Q: The target is the antitoxin YefM from Synechocystis sp.

Target sequence: MKAITTTQAKDHLDELINAVISDLEPTIVSNNQGQQAVLISLDEFNSWQETLYLLSNPTNAEHLMASIKQAETGQIIKQKLPDLLEL

Starting minibinder: MKTKKEKKLDELYVIYYQLVQERYISQLKALKSKDPKERKKLRKKIKKLNKLIEEVRDKIAEVSGKPFDLEDANPKIEELIKKGLIPGPFSILD

Backbone model:
């Protein structure tokens, strides 16, 4: 994970946002008081929040955990994307 | 007996959940990977999955006639799981 100062972020904010979006890798921003924040893309933030919400249902969480275990053991079904746009 | 609209929504919610599962599995794999090339490949896959998930959410809203809402999605996915209608995890990228 990259770390930069607030001075660097101020000078290059648009470039930083573009890099965070393109790399999908968060950046730590630190000020001269040692306070830190993380800059992440909105898409990355929303993707984690969406999954977290789905996991709030115990049945869905159990199924997801079973699916993760199956994927780790190579039990994955290869499938072409269904033609969603023609539905 | 389900209507044609209800059957289509069931199919869309199955696809939605499968895409979210694949995205989450890919995200976990990327977190664990120590190989920069593998992480970059997985991030590219995650971006594609985000776009597909957006498209499926939009289609669900179109067919249902109301905005997509996670509060609606959770109980629908639970119903489909309990009925055994969600297949195991799969890779859906070309």
């Amino acid at each position: 994970m990259k770390a930069i100062t607030t001075t660097q972020a101020k000078d290059h904010l648009d470039e930083l946002i573009n890099a965070v979006i393109s790399d999908l890798e968060p950046t730590i921003v630190s000020n001269n008081q040692g306070q830190q924040a993380v800059l992440i893309s909105l898409d990355e933030f929303n993707s984690w929040q969406e999954t977290l919400y789905l996991l709030s249902n115990p049945t869905n969480a159990e199924h997801l955990m079973a699916s993760i275990k199956q994927a780790e053991t190579g039990q994955i079904i290869k499938q072409k994307l269904p033609d969603l746009l023609e539905l | 007996m389900k209507t044609k609209k209800e059957k289509k929504l069931d199919e869309l919610y199955v696809i939605y959940y499968q895409l979210v599962q694949e995205r989450y599995i890919s995200q976990l794999k990327a977190l664990k990977s120590k190989d920069p090339k593998e992480r970059k490949k997985l991030r590219k896959k995650i971006k594609k999955l985000n776009k597909l998930i957006e498209e499926v959410r939009d289609k669900i809203a179109e067919v249902s006639g109301k905005p997509f809402d996670l509060e609606d999605a959770n109980p629908k996915i639970e119903e489909l799981i309990k009925k055994g209608l969600i297949p195991g995890p799969f890779s859906i990228l070309d």

A: All structures and binding changes here are computational predictions, not measurements.

Q: What comes of lysine in place of Glu55 and leucine in place of Pro89 in the binder? Glu55 has no stable partner, while Pro89 touches target Ser67 and Gln70 and pairs backbones with Ile77.

A: Computed binding holds level, so the starting design remains the reference. Lys55 reaches target Leu85, and Leu89 shifts to target Gln79, giving up the backbone pairing. Gains and losses may cancel.

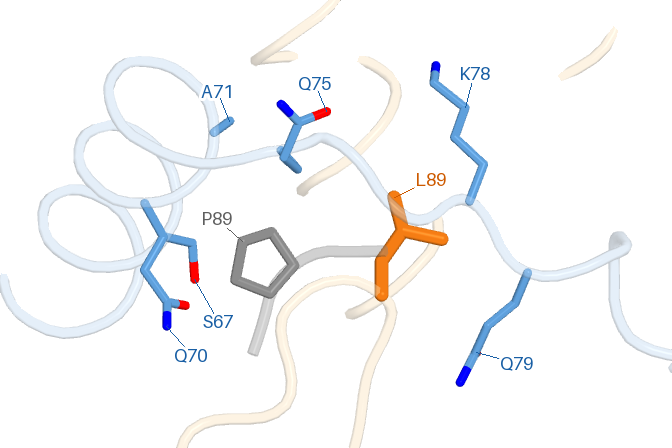
Leucine in place of Pro89 near target Ser67, Gln70 and Gln79, with the old side chain gray, the new one orange and target residues blue. In every panel, a dashed line is a polar contact in that particular model; only those that persist from model to model count as bonds in the text.

Q: What about leucine in place of both Ile25 and Pro89? Ile25 rests against target Ile68 and Ala71.

A: Expected affinity is about the same, and neither mutation is kept. Leu25 has the same partners, and Leu89 meets target Ser67 and Ala71 with the Ile77 pairing intact. Both swaps appear conservative here.

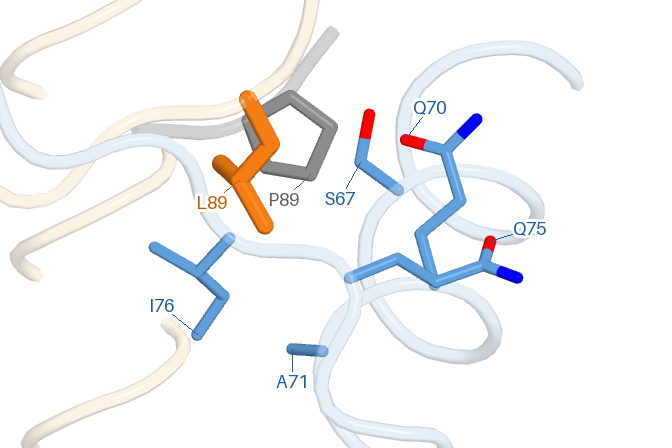
Leucine in place of Pro89, near target Ser67, Gln70 and Ala71.

Q: And lysine in place of Glu11 with tyrosine in place of Ile53? The originals only graze target Leu87 and Glu50, respectively.

A: Computed binding goes down, so the reference stands. Lys11 remains peripheral. Tyr53 hydrogen-bonds to target Glu50, while binder Tyr16 loses its hold on that residue, suggesting that the tyrosines compete for one carboxylate.

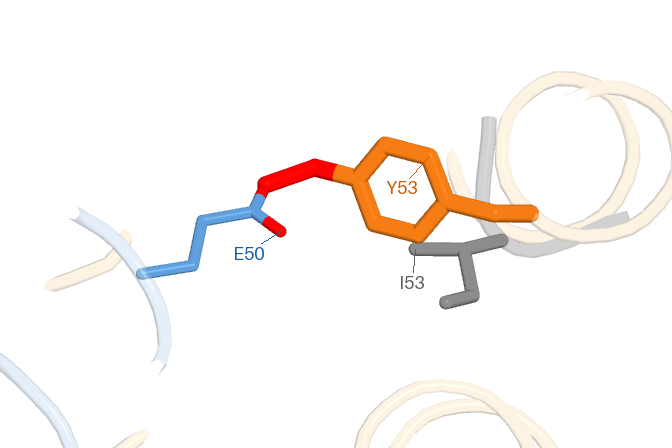
Tyrosine in place of Ile53, beside target Glu50.

Q: How do valine in place of Lys8 and serine in place of Arg23 fare? Lys8 touches target Leu87; Arg23 bonds to the backbone of target Ser47 and forms a salt bridge with Glu50.

A: The pair is expected to reduce affinity and is dropped. Val8 still touches target Leu87, but Ser23 hardly reaches Ser47. Losing arginine's length and charge is the likely cost.

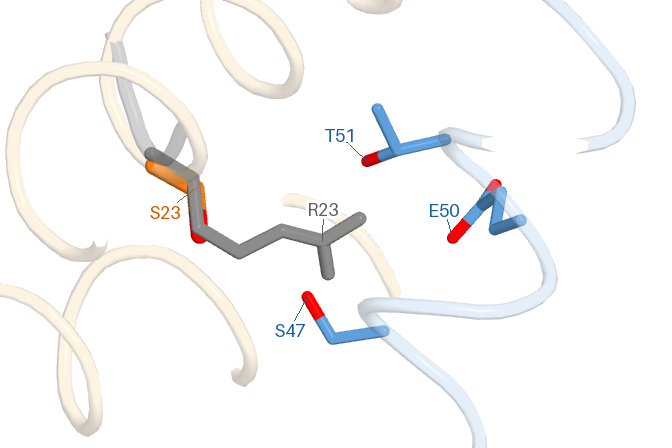
Serine in place of Arg23, near target Ser47, Glu50 and Thr51.

Q: Take valine in place of Lys47 and threonine in place of Leu93. Lys47 contacts target Leu24 and the Ile21 backbone; Leu93 just brushes target Gln79.

A: Computed binding is essentially unchanged, as is the reference. Val47 retains only target Leu24, while Thr93 touches target Lys78 and bonds to the Gln79 backbone, perhaps offsetting the lost hydrogen bond.

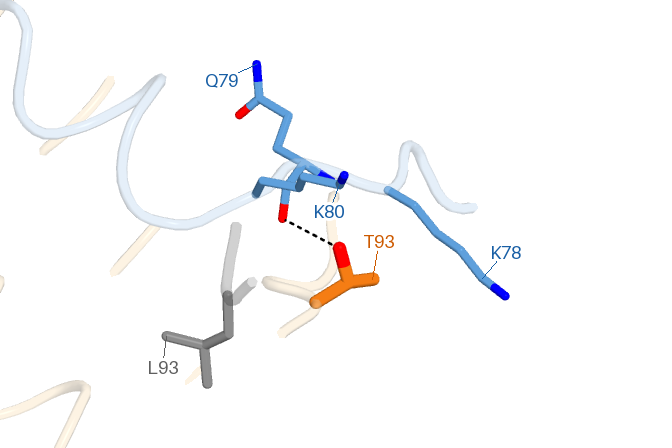
Threonine in place of Leu93, alongside target Lys78, Gln79 and Lys80.

Q: What happens with tyrosine in place of Arg43 and leucine in place of Pro89? Arg43 lies against target Leu24, forms a salt bridge with Glu25 and bonds to the Asp23 backbone.

A: Computed binding goes up, making this variant the reference. Tyr43 lies across target Leu24, Glu25 and Pro26, and Leu89 touches target Ala71 while keeping the Ile77 pairing. Earlier Leu89 variants were neutral, so the broad aromatic ring may be what helps, though no variant isolates it.

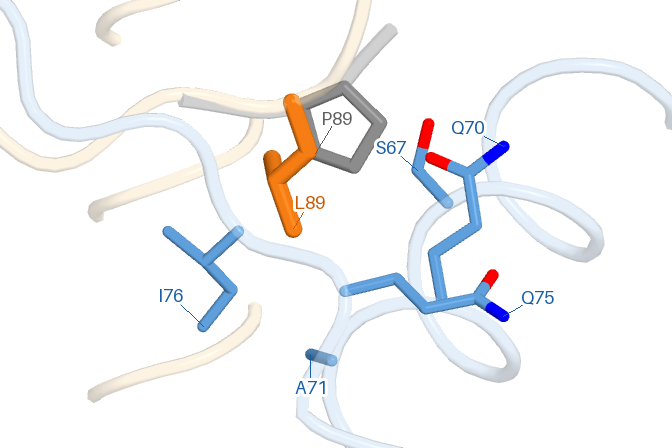
Leucine in place of Pro89, near target Gln70, Ala71 and Ile76.

Q: Consider tryptophan in place of Tyr16, serine in place of Tyr17, phenylalanine in place of Gln27 and methionine in place of Tyr43. On the target, the first three hydrogen-bond respectively to Glu50; to Asn60, His63 and Leu64; and to Glu44 and Ser47. Tyr43 covers target Leu24 through Pro26.

A: This variant is expected to reduce affinity greatly and is discarded. Trp16 touches target Glu50 and Phe27 target Trp48, without the old hydrogen bonds. Ser17 loses steady contact, and Met43 keeps only target Leu24. Polar and packing losses probably add up.

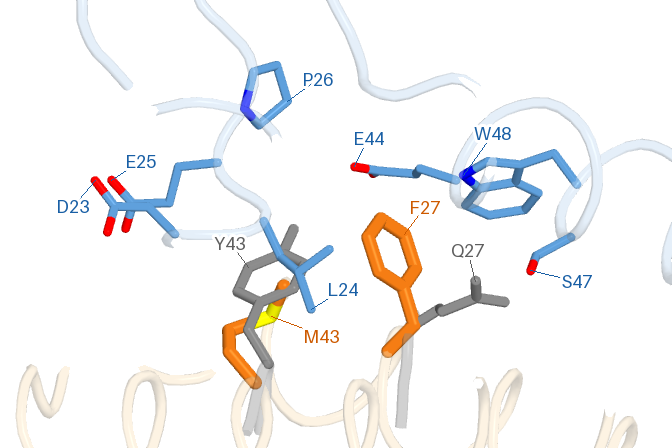
Methionine in place of Tyr43 and phenylalanine in place of Gln27, near target Leu24, Pro26, Glu44 and Trp48.

Q: What of isoleucine in place of Gln21 and valine in place of Ile46? Gln21 touches target Leu64 and bonds to Ser67; Ile46 touches target Leu24.

A: Predicted affinity hardly moves, and the reference stays. Both new residues keep those neighbors, although Ile21 cannot make the hydrogen bond, which therefore seems dispensable.

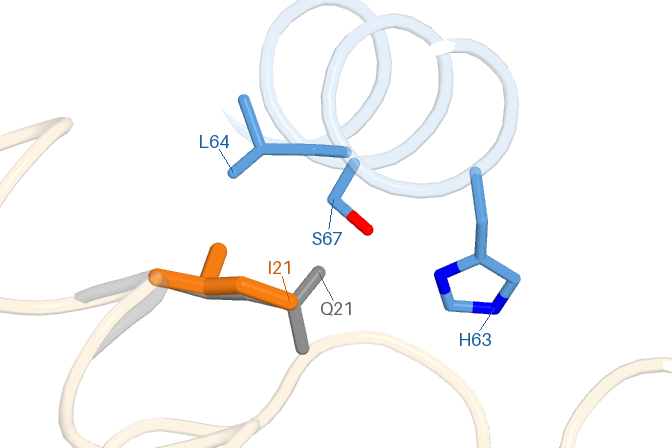
Isoleucine in place of Gln21, facing target His63, Leu64 and Ser67.

Q: And asparagine in place of Tyr17 with arginine in place of Glu78? Tyr17 packs and bonds around target His63, while Glu78 bonds to target Asn57 and Asn60 and touches Thr59.

A: Computed binding goes down slightly, so neither is adopted. Asn17 scarcely reaches target His63, and Arg78 keeps its neighbors but loses the bond to target Asn57. Either loss could contribute.

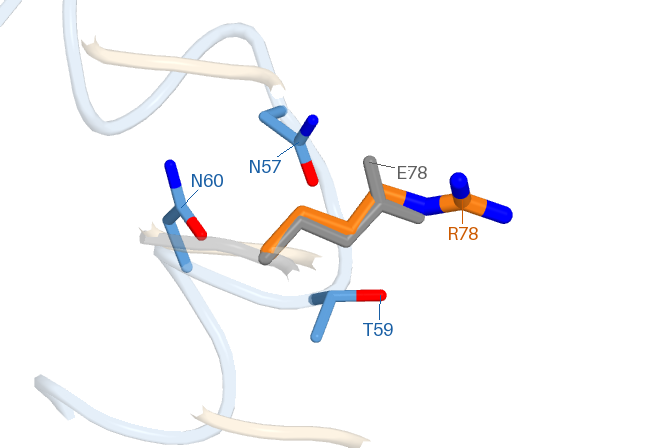
Arginine in place of Glu78, beside target Asn57, Thr59 and Asn60.

Q: Consider glutamate in place of Gln21, phenylalanine in place of Tyr24, glutamine in place of Asn74 and alanine in place of Glu78. Gln21 and Glu78 sit as described. Tyr24 touches target Trp48, Thr51, Leu64 and Ile68; Asn74 contacts target Tyr53, Leu54, Asn57 and Asn60.

A: Together they are expected to enhance affinity, and all four enter the reference. Glu21 hydrogen-bonds to target His63, Ser67 and the Leu64 backbone, and Gln74 gains a bond to target Ser56. Phe24 keeps its target partners except Ile68, and Ala78 retains target Thr59 and Asn60. The new polar contacts may help, but individual credit cannot be assigned.

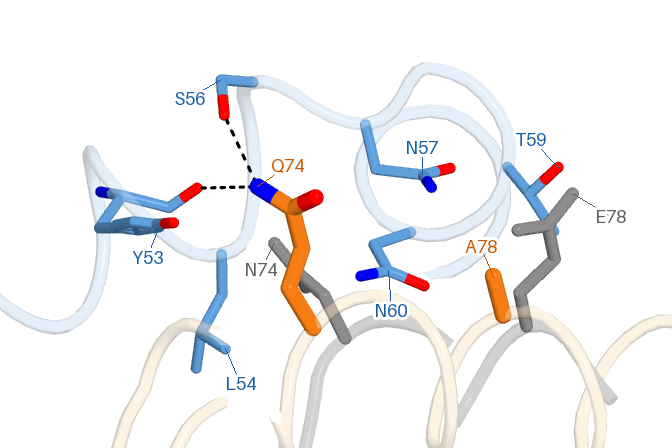
Glutamine in place of Asn74 and alanine in place of Glu78, near target Tyr53, Ser56, Thr59 and Asn60.

Q: How about phenylalanine in place of Tyr17 and serine in place of Glu21? Tyr17 now touches target Leu54, Asn60 and His63, and Glu21 makes those new bonds.

A: Computed binding stays about level, leaving the reference alone. Phe17 still rests on target Asn60 and His63, while Ser21 only skims target Leu64. The ring may matter more than its hydroxyl, but the contacts do not explain why losing Glu21 is tolerated.

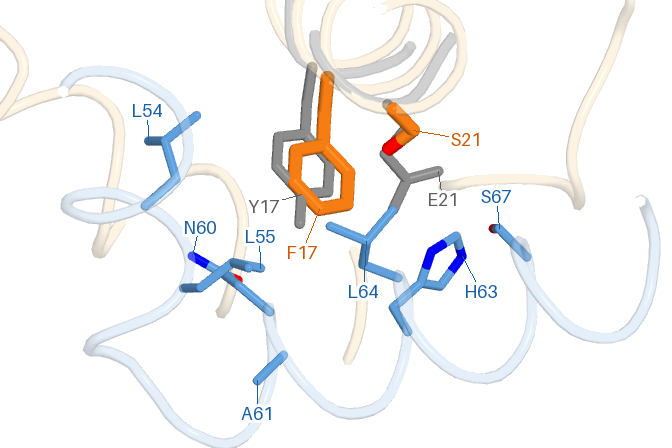
Phenylalanine in place of Tyr17 and serine in place of Glu21, near target Asn60, His63 and Leu64.

Q: What follows from leucine in place of Gln27 and asparagine in place of Gln74? Gln27 bonds to target Glu44 and Ser47 and touches Trp48; Gln74 contacts target Tyr53, Leu54, Ser56, Asn57 and Asn60.

A: These mutations are expected to reduce affinity and are left behind. Leu27 touches target Glu44 and Trp48 without hydrogen bonding, while Asn74 stays well bonded but loses target Asn57. Both variants with a nonpolar residue at binder position 27 fall back, hinting that its amide matters.

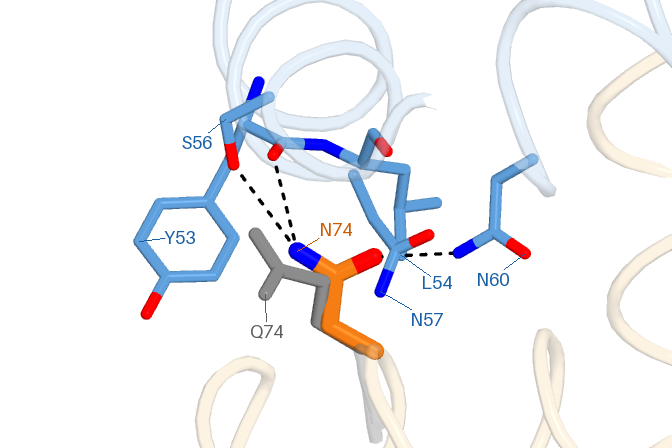
Asparagine in place of Gln74, near target Tyr53, Ser56 and Asn57.

Q: And valine in place of Glu21 with arginine in place of Ala78? Glu21 bonds to target His63, Leu64 and Ser67; Ala78 contacts target Thr59 and Asn60.

A: Computed binding goes down, and the reference holds. Val21 touches only target Leu64, while Arg78 adds target Asn57. Since isoleucine and serine are tolerated at binder position 21, suspicion falls on Arg78, present in two declining variants, though its contacts show no clear fault.

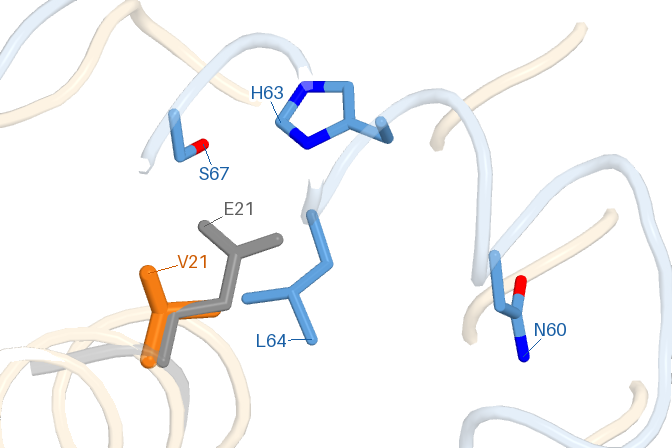
Valine in place of Glu21, facing target His63, Leu64 and Ser67.

Q: Take methionine in place of Phe24, lysine in place of Arg57, phenylalanine in place of Leu70 and serine in place of Ile86. Their respective target partners are Trp48, Thr51 and Leu64; Glu50; Glu50, Tyr53 and Leu54; and His63.

A: No real affinity change is predicted, and none is kept. Met24 preserves the packing and Lys57 the salt bridge. Phe70 loses target Leu54, and Ser86 holds target His63 through its backbone alone. Largely conserved chemistry may explain the tie.

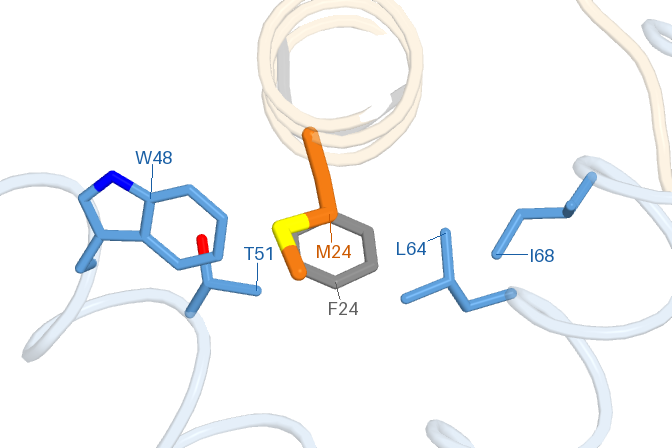
Methionine in place of Phe24, among target Trp48, Thr51 and Leu64.

Q: What if methionine in place of Phe24 comes with threonine in place of Ile77, which touches target Leu54 and Asn60?

A: Computed binding is again steady, with the same reference. Met24 fills the same site, and Thr77 trades packing for a hydrogen bond to target Asn60, apparently an even exchange.

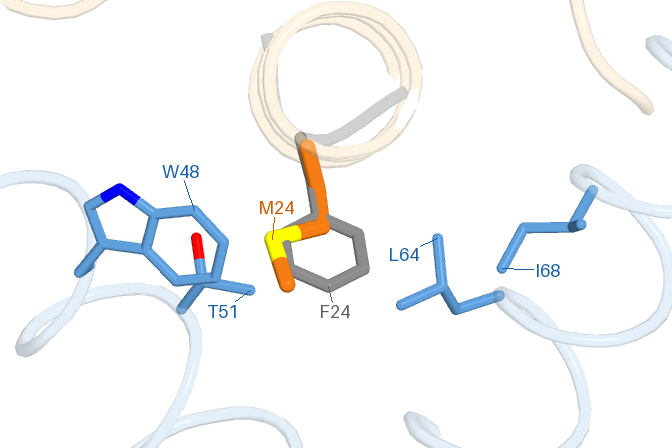
Methionine in place of Phe24, near target Trp48, Leu64 and Ile68.

Q: Consider phenylalanine in place of Tyr17, alanine in place of Val56, aspartate in place of Gln74 and methionine in place of Ile86. Tyr17 and Gln74 both contact target Leu54 and Asn60, Val56 touches target Leu84, and Ile86 holds target His63.

A: Expected affinity is much the same, so the reference carries on. Phe17 keeps its packing, Ala56 nearly loses target Leu84, and Met86 still touches target His63. Asp74 gives up bonds to target Tyr53 and Ser56 but adds one to Asn60, which may partly compensate.

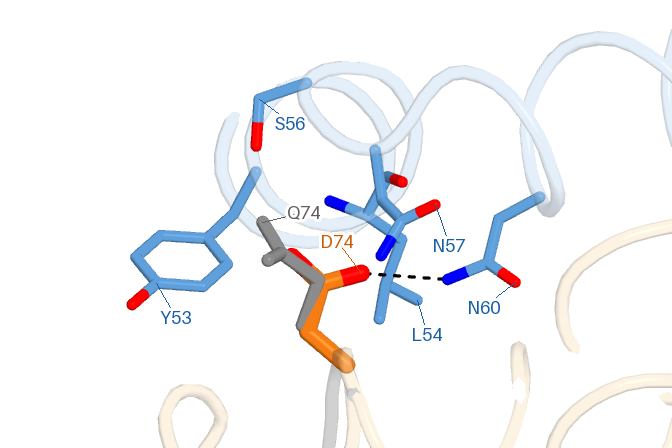
Aspartate in place of Gln74, near target Tyr53, Leu54, Ser56 and Asn60.

Q: And aspartate in place of binder Ile77, with histidine in place of Leu89? Ile77 rests on target Leu54 and Asn60, while Leu89 now nestles among target Ser67, Gln70, Ala71 and Ile76.

A: The variant is expected to reduce affinity and is set aside. Asp77 makes little contact with target Asn60, and His89 moves to target Gln79. A similar shift is tolerated with Leu89, so placing a charge near target Leu54 may be the greater cost.

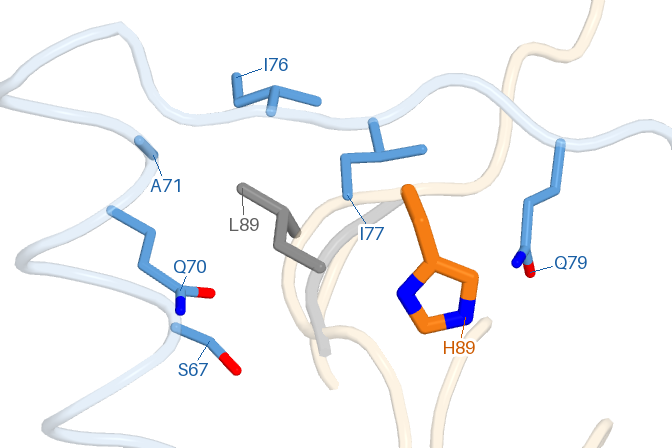
Histidine in place of Leu89, near target Gln70, Ile76, Ile77 and Gln79.

Q: What about isoleucine in place of Phe90 and tyrosine in place of Ile92? These residues in the binder's tail touch target Gln79 and Leu81, respectively.

A: Computed binding goes up slightly, and both mutations join the reference. Ile90 touches target Ile77 as well as Gln79, and Tyr92 spans target Gln79, Lys80 and Leu81. The wider packing may just outweigh the contacts that binder Leu93 loses.

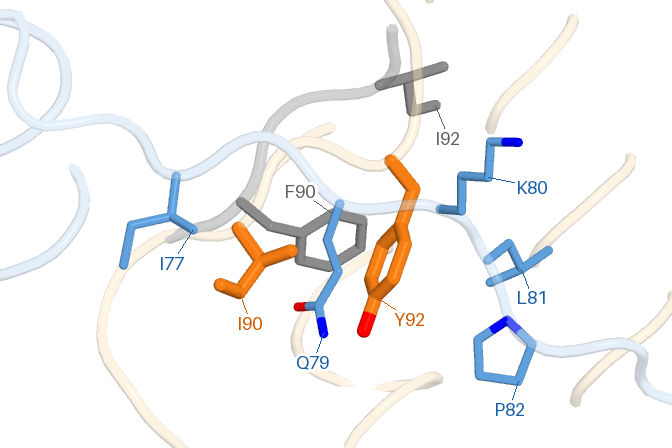
Tyrosine in place of Ile92 and isoleucine in place of Phe90, along target Ile77, Gln79, Lys80 and Leu81.

Q: Which design comes out best overall?

A: This last reference, whose predicted binding is far better than the starting design's. It carries Glu21, Phe24, Tyr43, Gln74, Ala78, Leu89, Ile90 and Tyr92.

Final sequence: MKTKKEKKLDELYVIYYQLVEERFISQLKALKSKDPKERKKLYKKIKKLNKLIEEVRDKIAEVSGKPFDLEDAQPKIAELIKKGLIPGLISYLD

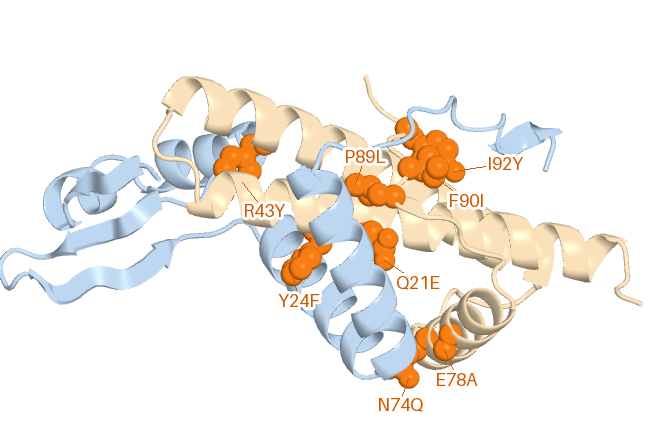
The final complex, with the target pale blue, the binder pale orange and side chains that differ from the start as orange spheres.

Q: What does this target want from a binder?

A: The predictions favor a first helix that combines packing with polar contacts: an aromatic ring at position 17 against target His63, a large nonpolar residue at 24 against target Trp48 and Leu64, Tyr16 and Arg23 engaging target Glu50, and Gln27 bonding to target Glu44 and Ser47. They also favor tyrosine at 43 across target Leu24 to Pro26, the combination of binder Glu21, Phe24, Gln74 and Ala78, and a tail with bulky residues at 89, 90 and 92 that pairs backbones with target Ile77 and Gln79.

They lean against small polar residues at binder positions 17 and 23, nonpolar ones at 27, tyrosine at 53, aspartate at 77 and arginine at 78. Because every variant carries several mutations, each of these preferences remains an inference.